Researcher: The target is endoribonuclease YbeY from Candidatus Falkowbacteria, and the site spans helices, strands and loops.

Target sequence: MIEINNLTKNKINEKEIKNLVNIFLGKYKIKDNLSIAIIGDSRMREINYLYRGYDKTTDVLSFGDLNEILLNFSQIRRQAKEYNKETEEEFYFILVHGLLHLAGFCDEKESDRLKMIDLGNKFLSKYNKSF

Starting minibinder: MLEQIIAQVKILLRVLAGGKFEDDEEEEFEYEDDEDEYERIRSLSREEKREMAESMLPQLEAYIARSSGKIAKYLRFLYRMLKRALKAMAQ

Predicted complex (target, then binder):
């Protein structure tokens, strides 16, 4: 079961998010009852402070014990603009990164981070071709 | 009763976050403005705050079990926030 909880005033495509996640789950193992919450800067900064001690917002946090991904739509939008991408493109890139975290991949080391980026890009390339 | 538990959970969460994080105009999440209750909860000991949070979990579970749609999603988000806060307090 996949729950998508949009706690922002921004429009999201829940149907496409569920489709992408279902295809991801066909390749990678994640616990049942996955939760994806879309939040903003203030909630993300607050949660990042409570759990990691950083008084800063970020784009995504994954909580394995809760089987939850938190996505900061505001930060994702700013990142897309900075990289000259559509917001939707950056959103799915960041979502897949969070999914890889829940699947057990780590990005503490630079080499691990680069591997996760490569896996995410390969997944998205195949997803985009499967229309 | 549902409105009361939501308000109390939100005030406790605001206290635990140090009171310095504000509402986000892009979010549909809003903190409660009850400053008297905020100061009352803020003055509780760390143990009392933890006990308060622990007592709220089963109350949220009961409401979640009887809810559906958007309200149930919102309650589950609050539940997860409270669990994260409890985990942080154990450290």
């Amino acid at each position: 079961m996949i729950e998508i909880n949009n706690l922002t005033k921004n429009k999201i495509n829940e149907k496409e998010i569920k489709n992408l996640v279902n295809i991801f789950l066909g390749k990678y193992k994640i616990k049942d009852n996955l939760s994806i919450a879309i939040i903003g800067d203030s909630r993300m900064r607050e949660i990042n402070y409570l759990y990691r001690g950083y008084d800063k917002t970020t784009d995504v946090l994954s909580f394995g014990d809760l089987n939850e991904i938190l996505l900061n739509f505001s930060q994702i939008r700013r990142q897309a603009k900075e990289y000259n991408k559509e917001t939707e493109e950056e959103f799915y890139f960041i979502l897949v990164h969070g999914l890889l975290h829940l699947a057990g991949f780590c990005d503490e080391k630079e080499s691990d981070r680069l591997k996760m980026i490569d896996l995410g890009n390969k997944f998205l390339s195949k997803y985009n071709k499967s229309f | 009763m549902l409105e009361q538990i939501i308000a109390q959970v939100k005030i406790l969460l605001r206290v635990l976050a140090g009171g310095k994080f504000e509402d986000d105009e892009e979010e549909e999440f809003e903190y409660e403005d009850d400053e008297d209750e905020y100061e009352r909860i803020r003055s509780l000991s760390r143990e009392e705050k933890r006990e308060m949070a622990e007592s709220m979990l089963p109350q949220l579970e009961a409401y979640i079990a009887r809810s559906s749609g958007k309200i149930a999603k919102y309650l589950r988000f609050l539940y997860r926030m409270l669990k994260r806060a409890l985990k942080a307090m154990a450290q």

Modeller: The site includes target strand residues E3, N5 and E68, loop residues L7 and K9, and a helix bearing R43, E46, L50 and Y51. Every structure and binding outcome here is a computed estimate, not a measurement.

Researcher: Will the target be bound less tightly after the binder substitutions Q8->T, E27->D, Y31->Q and E37->L?

Modeller: Yes, far less tightly, by prediction. Binder loop residue E27 normally forms a salt bridge with target R43, while binder Y31 lies against target R43 and E46. Shorter side chains may not reach, but this candidate has no reliable pose, and no substitution is isolated.

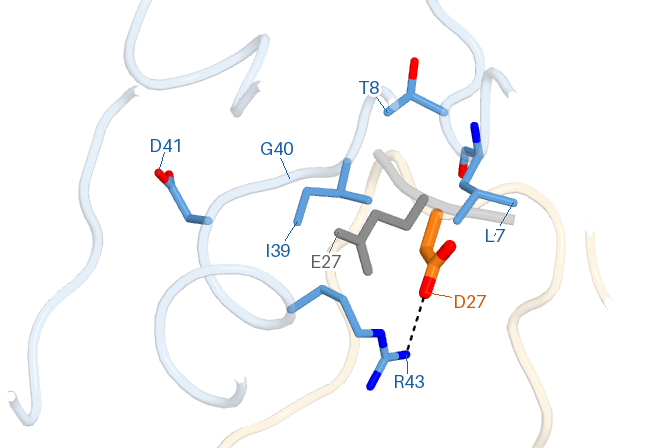
E27->D near target G40 and R43, with the old side chain gray, the new one orange and target residues blue. Only one of the repeated predictions is pictured each time, with dashes for its possible hydrogen bonds; the text goes by what most predictions agree on, which may be fewer bonds.

Researcher: Is it a worse binder than the start after L16->Y, E22->K, R76->S and F77->A?

Modeller: Yes, it should bind far worse, and its placement is uncertain. On binder helix 4, F77 covers target L7, A37 and I39, and R76 pairs with target E3. Losing both hydrophobic bulk and charge plausibly contributes.

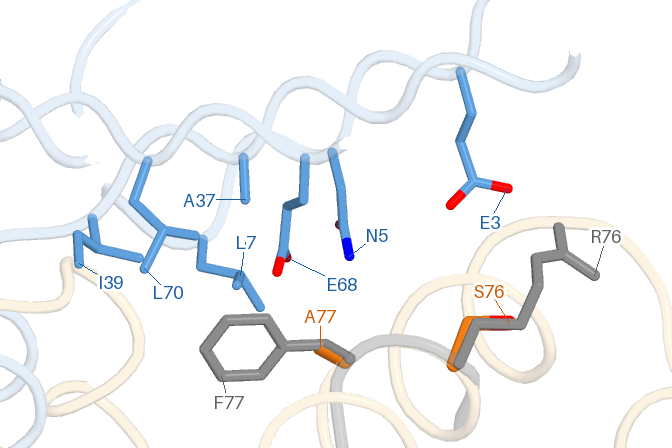
F77->A and R76->S, overlaid on the earlier pose, near target E3, L7 and I39.

Researcher: Might L16->E, E27->D, R80->W and R84->V be expected to weaken binding?

Modeller: Yes, far poorer binding is expected, with no dependable pose. The binder's R80 and R84 form salt bridges with target E3 and E68 respectively, which neutral replacements cannot keep. The other substitutions may also matter.

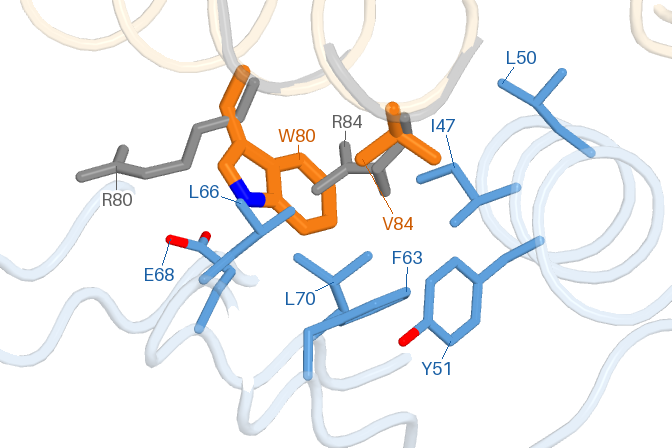
R84->V and R80->W near target Y51, F63 and E68.

Researcher: Before I order F21->G with F29->G, does it bind better or worse than the start?

Modeller: Worse; predicted binding drops. In the binder loop, F21 rests against target E46, and F29 grazes target L7 and R43. Glycines remove both rings and may loosen the loop, though the new pose is unclear.

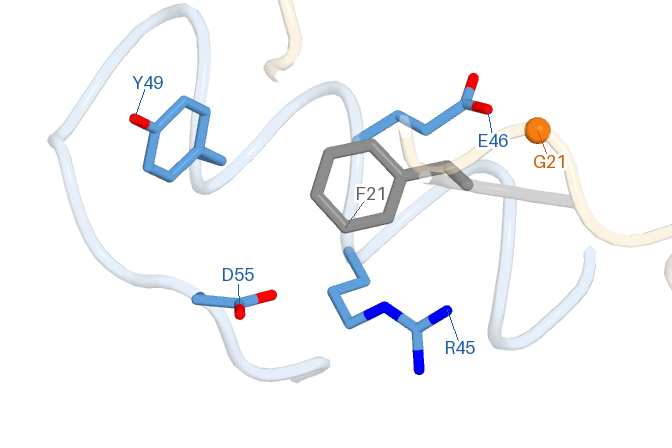
F21->G near target E46 and Y49.

Researcher: Will the grip be looser after A17->E, F21->H, E25->S and E28->D?

Modeller: Yes, far looser in the prediction, with no settled pose. Binder A17 sits against target E46, so glutamate could bring crowding and repulsion. Binder E25 and E28 bond to target K9 and L7 through the backbone, making their replacements harder to interpret.

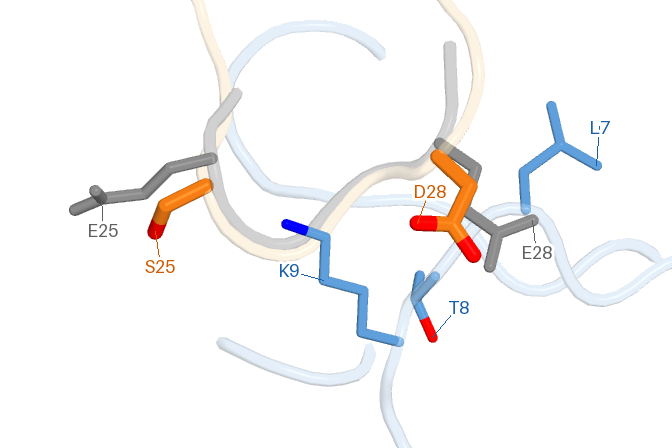
E28->D and E25->S near target L7, T8 and K9.

Researcher: Is it a worse binder after Q8->N?

Modeller: No, it should bind about the same. Neither amide at this helix 1 position steadily touches the target, and binder E28 loses its packing against target K9 at no evident cost.

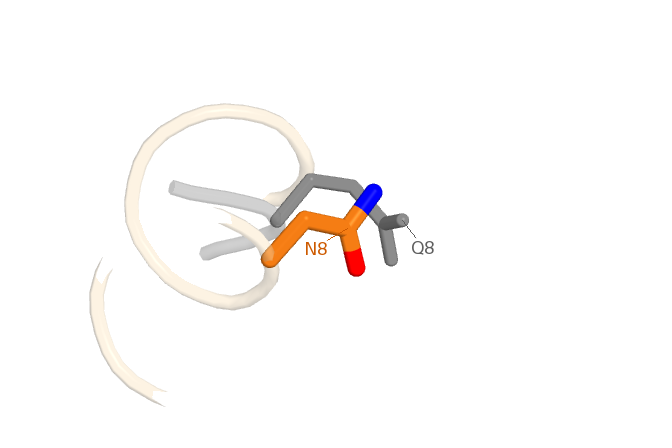
Q8->N, with no target residue close enough to draw.

Researcher: Might the R66->K candidate bind more poorly?

Modeller: No; binding should be similar. This helix 3 position stays positive and out of steady contact. Some contacts change elsewhere, including a lost hydrogen bond from binder Y31 to target E46. The start remains the current lead.

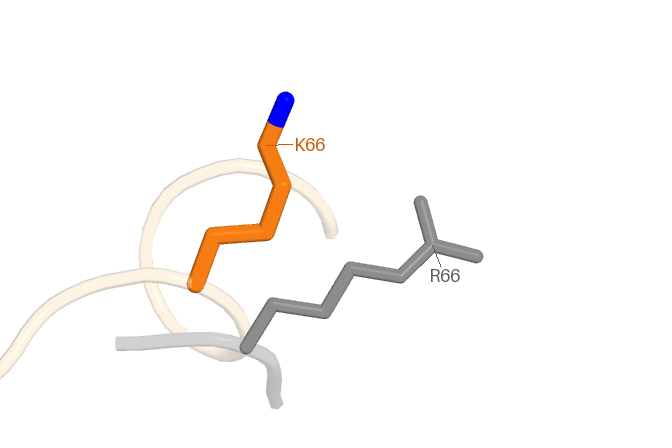
R66->K, with no target residue nearby.

Researcher: I'm considering ordering K10->N. Better or worse?

Modeller: Better; predicted binding improves, making this the current lead. The lysine on helix 1 has no steady partner, whereas asparagine hydrogen-bonds to target R43. A neutral amide probably suits that arginine better than another positive charge. Binder M81 also gains packing against that arginine, while binder E27 loses some contacts.

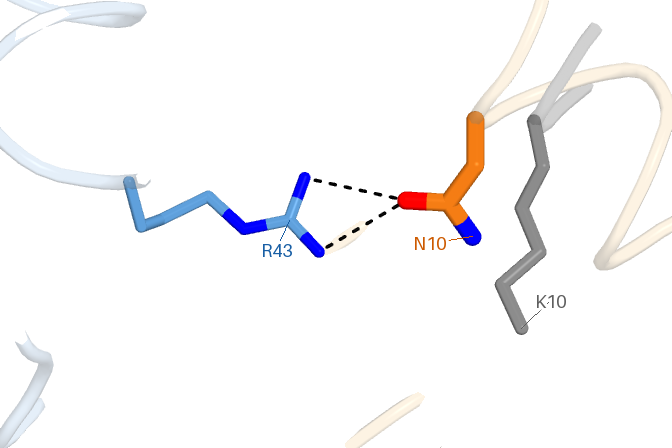
K10->N beside target R43.

Researcher: Will adding K73->S and A85->Q make binding less tight?

Modeller: No, about equally tight, by prediction, so neither is kept. Serine gives up the lysine's salt bridge to target E14 but still bonds to target N5, and glutamine maintains a hydrogen bond to target Y51. The pose shifts, and new loop contacts may offset the losses.

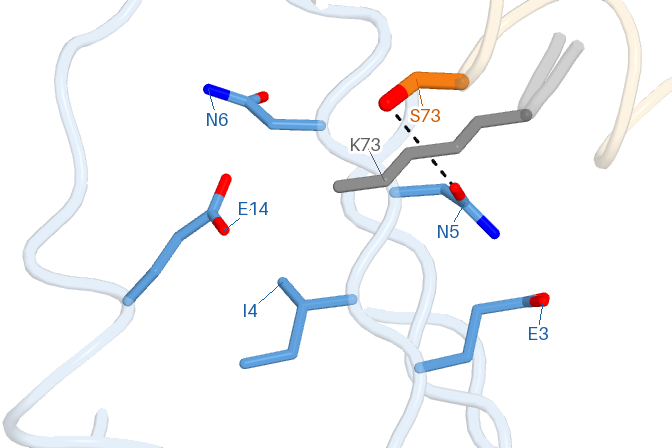
K73->S near target N5 and E14.

Researcher: Is A17->N a worse binder than the current lead?

Modeller: Yes, it is predicted to bind far worse. This helix 1 alanine nestles against target E46 and L50. A larger, polar side chain probably fits badly, although there is no trustworthy pose to confirm that.

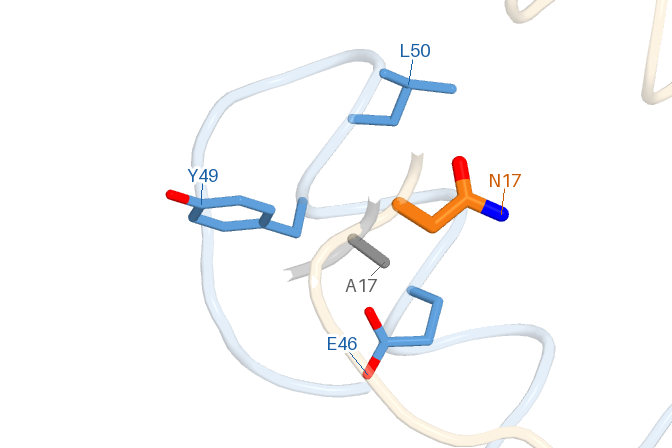
A17->N near target E46, Y49 and L50.

Researcher: Might L13->Y, L16->E, K73->E and R84->E give poorer binding?

Modeller: Yes, far poorer binding is expected. Binder K73 and R84 pair with target E14 and E68, so reversing their charges could turn attraction into repulsion. With four substitutions and an uncertain pose, none can be singled out.

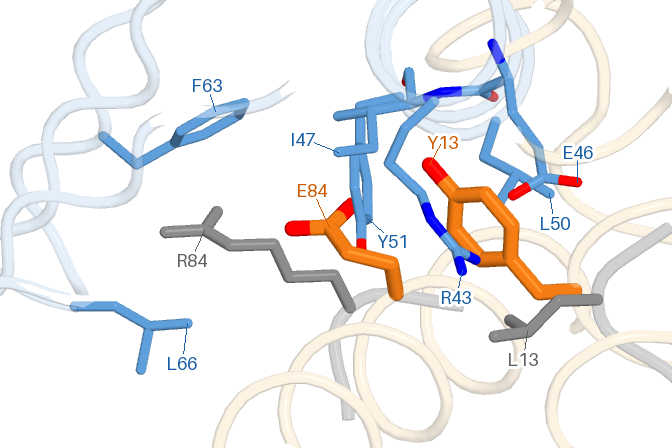
R84->E and L13->Y, overlaid on the earlier pose, near target E46, Y51 and F63.

Researcher: If I order K73->R with F77->N, is that better or worse than the current lead?

Modeller: Far worse; predicted binding drops sharply, leaving no clear pose. Arginine preserves the charge, but asparagine removes a ring lying against target L7, A37, I39, R43 and I47. That loss is the likelier cause, though it is not isolated.

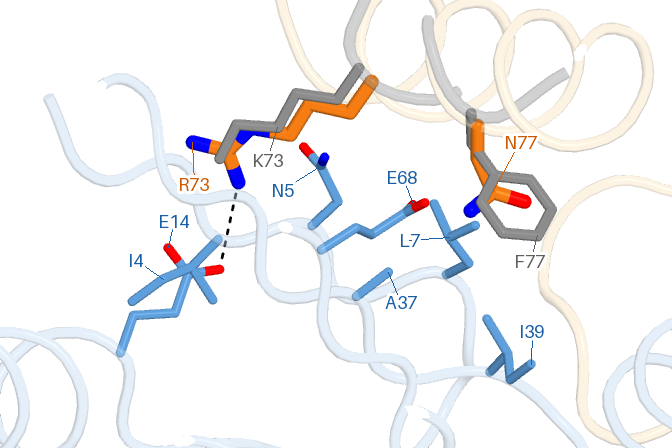
F77->N and K73->R near target L7, E14 and I39.

Researcher: Will the target be held less tightly after R76->M?

Modeller: Yes, less tightly, as modelled. The arginine forms a salt bridge with target E3, while methionine finds no steady partner. This single substitution suggests that the charge matters, and a long side chain alone is insufficient.

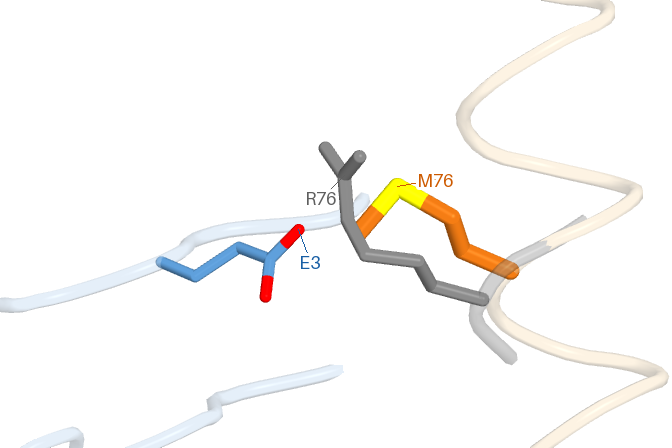
R76->M beside target E3.

Researcher: Is the binder worse after D23->P, R40->E, R66->K and K87->R?

Modeller: No, it should bind about the same, and the current lead stands. Arginine preserves binder K87's salt bridge with target D65, while the other three positions have little or no contact before or after.

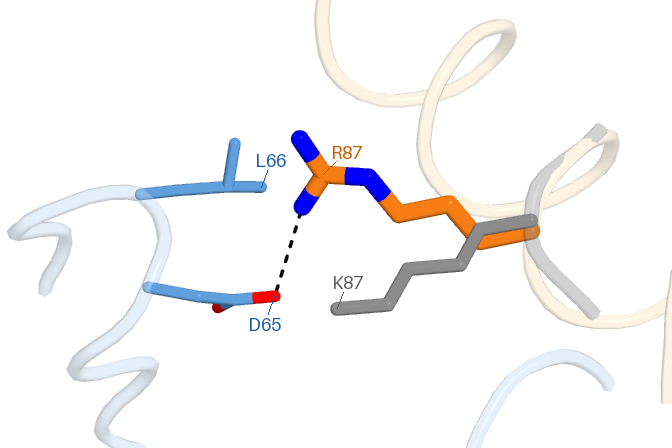
K87->R near target D65 and L66.

Researcher: Might K83->L be expected to bind more poorly?

Modeller: No; it should bind better, and it joins K10->N in the current lead. Neither side chain at this helix 4 position steadily touches the target here. Binder E27 regains packing against target R43, but the contacts don't clearly explain the gain.

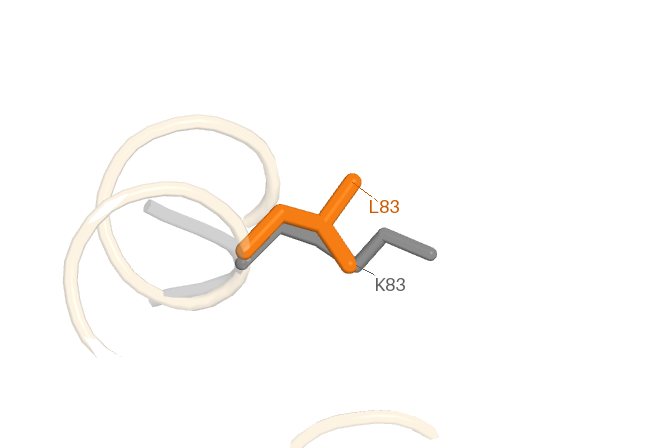
K83->L, with no target residue close enough to draw.

Researcher: Would E22->S be a better or worse candidate to order?

Modeller: Neither; predicted binding is about the same, so it is not kept. The loop glutamate has no steady contact in the current lead, and serine only brushes target S42.

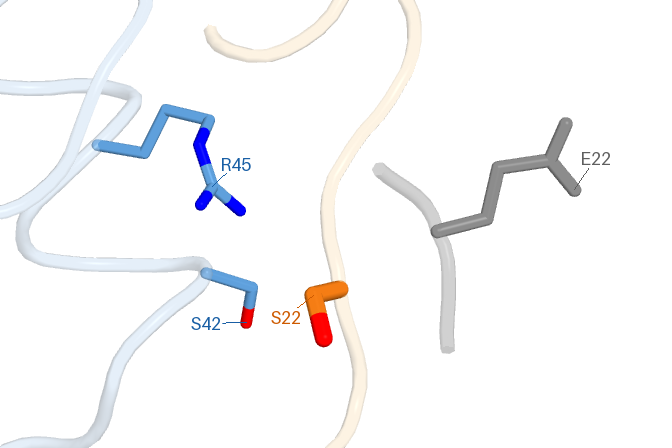
E22->S near target S42 and R45, with the old binder overlaid on the new pose.

Researcher: Will binding be less tight after M81->Q and A88->L?

Modeller: No, tighter binding is predicted, and both enter the current lead. On helix 4, glutamine trades methionine's packing against target R43 and I47 for a hydrogen bond to target E68. Leucine covers target L50 and Y51, where alanine hardly reaches. Either could outweigh the lost salt bridge between binder K87 and target D65.

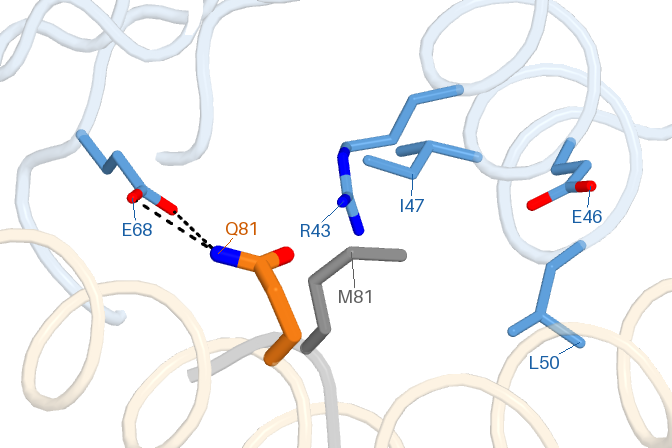
M81->Q near target R43, I47 and E68.

Researcher: Is it a worse binder after E37->L, R42->K, R50->I and E54->K?

Modeller: No, it should bind better, and all four are kept. These positions on binder helices 2 and 3 have no steady target contact before or after. Binder D24 gains a hydrogen bond to the backbone of target R43, but the cause of the improvement is unclear.

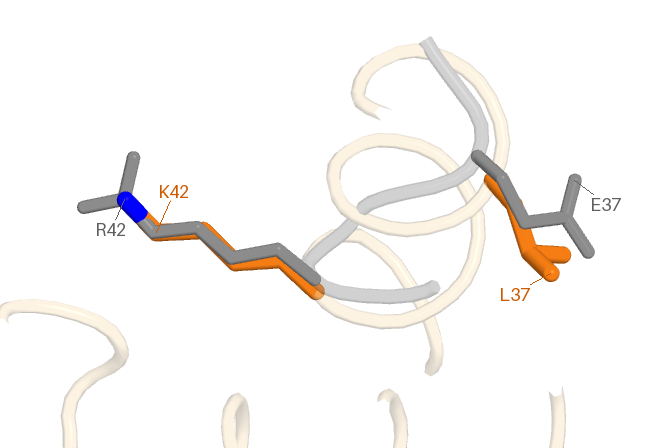
E37->L and R42->K, with no target residue nearby.

Researcher: Which design is best overall?

Modeller: The one carrying K10->N, E37->L, R42->K, R50->I, E54->K, M81->Q, K83->L and A88->L. It is predicted to bind far better than the start, with a confidently modelled interface.

Final sequence: MLEQIIAQVNILLRVLAGGKFEDDEEEEFEYEDDEDLYERIKSLSREEKIEMAKSMLPQLEAYIARSSGKIAKYLRFLYRQLLRALKLMAQ

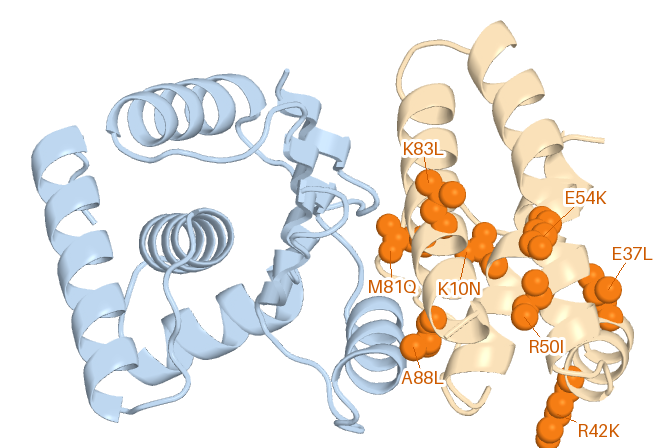
The final complex, with the target pale blue, the binder pale orange and side chains that differ from the start as orange spheres.

Researcher: What does this target want from a binder?

Modeller: The predictions favor a helix 4 that combines positive charge with hydrophobic packing. Binder R76, R80 and R84 meet the target's acidic E3, D65 and E68. Binder K73 pairs with target E14, though serine is tolerated there alongside A85->Q. Binder F77 covers target L7, A37 and I39, and binder Q81 offers an amide to target E68. In the final model, binder L83 and L88 lie against target L66 and the L50/Y51 patch, respectively.

On binder helix 1, they favor a neutral hydrogen-bonding residue at 10, facing target R43, and a small one at 17. The acidic binder loop from D24 to E28 supplies backbone bonds to target L7 and K9 and a salt bridge to target R43.

Single substitutions argue against asparagine at binder position 17 and against losing R76's charge. Less directly, combined substitutions warn against removing the binder's F77 ring, neutralizing or reversing its other interface arginines, shortening E27, or replacing its loop phenylalanines with glycine.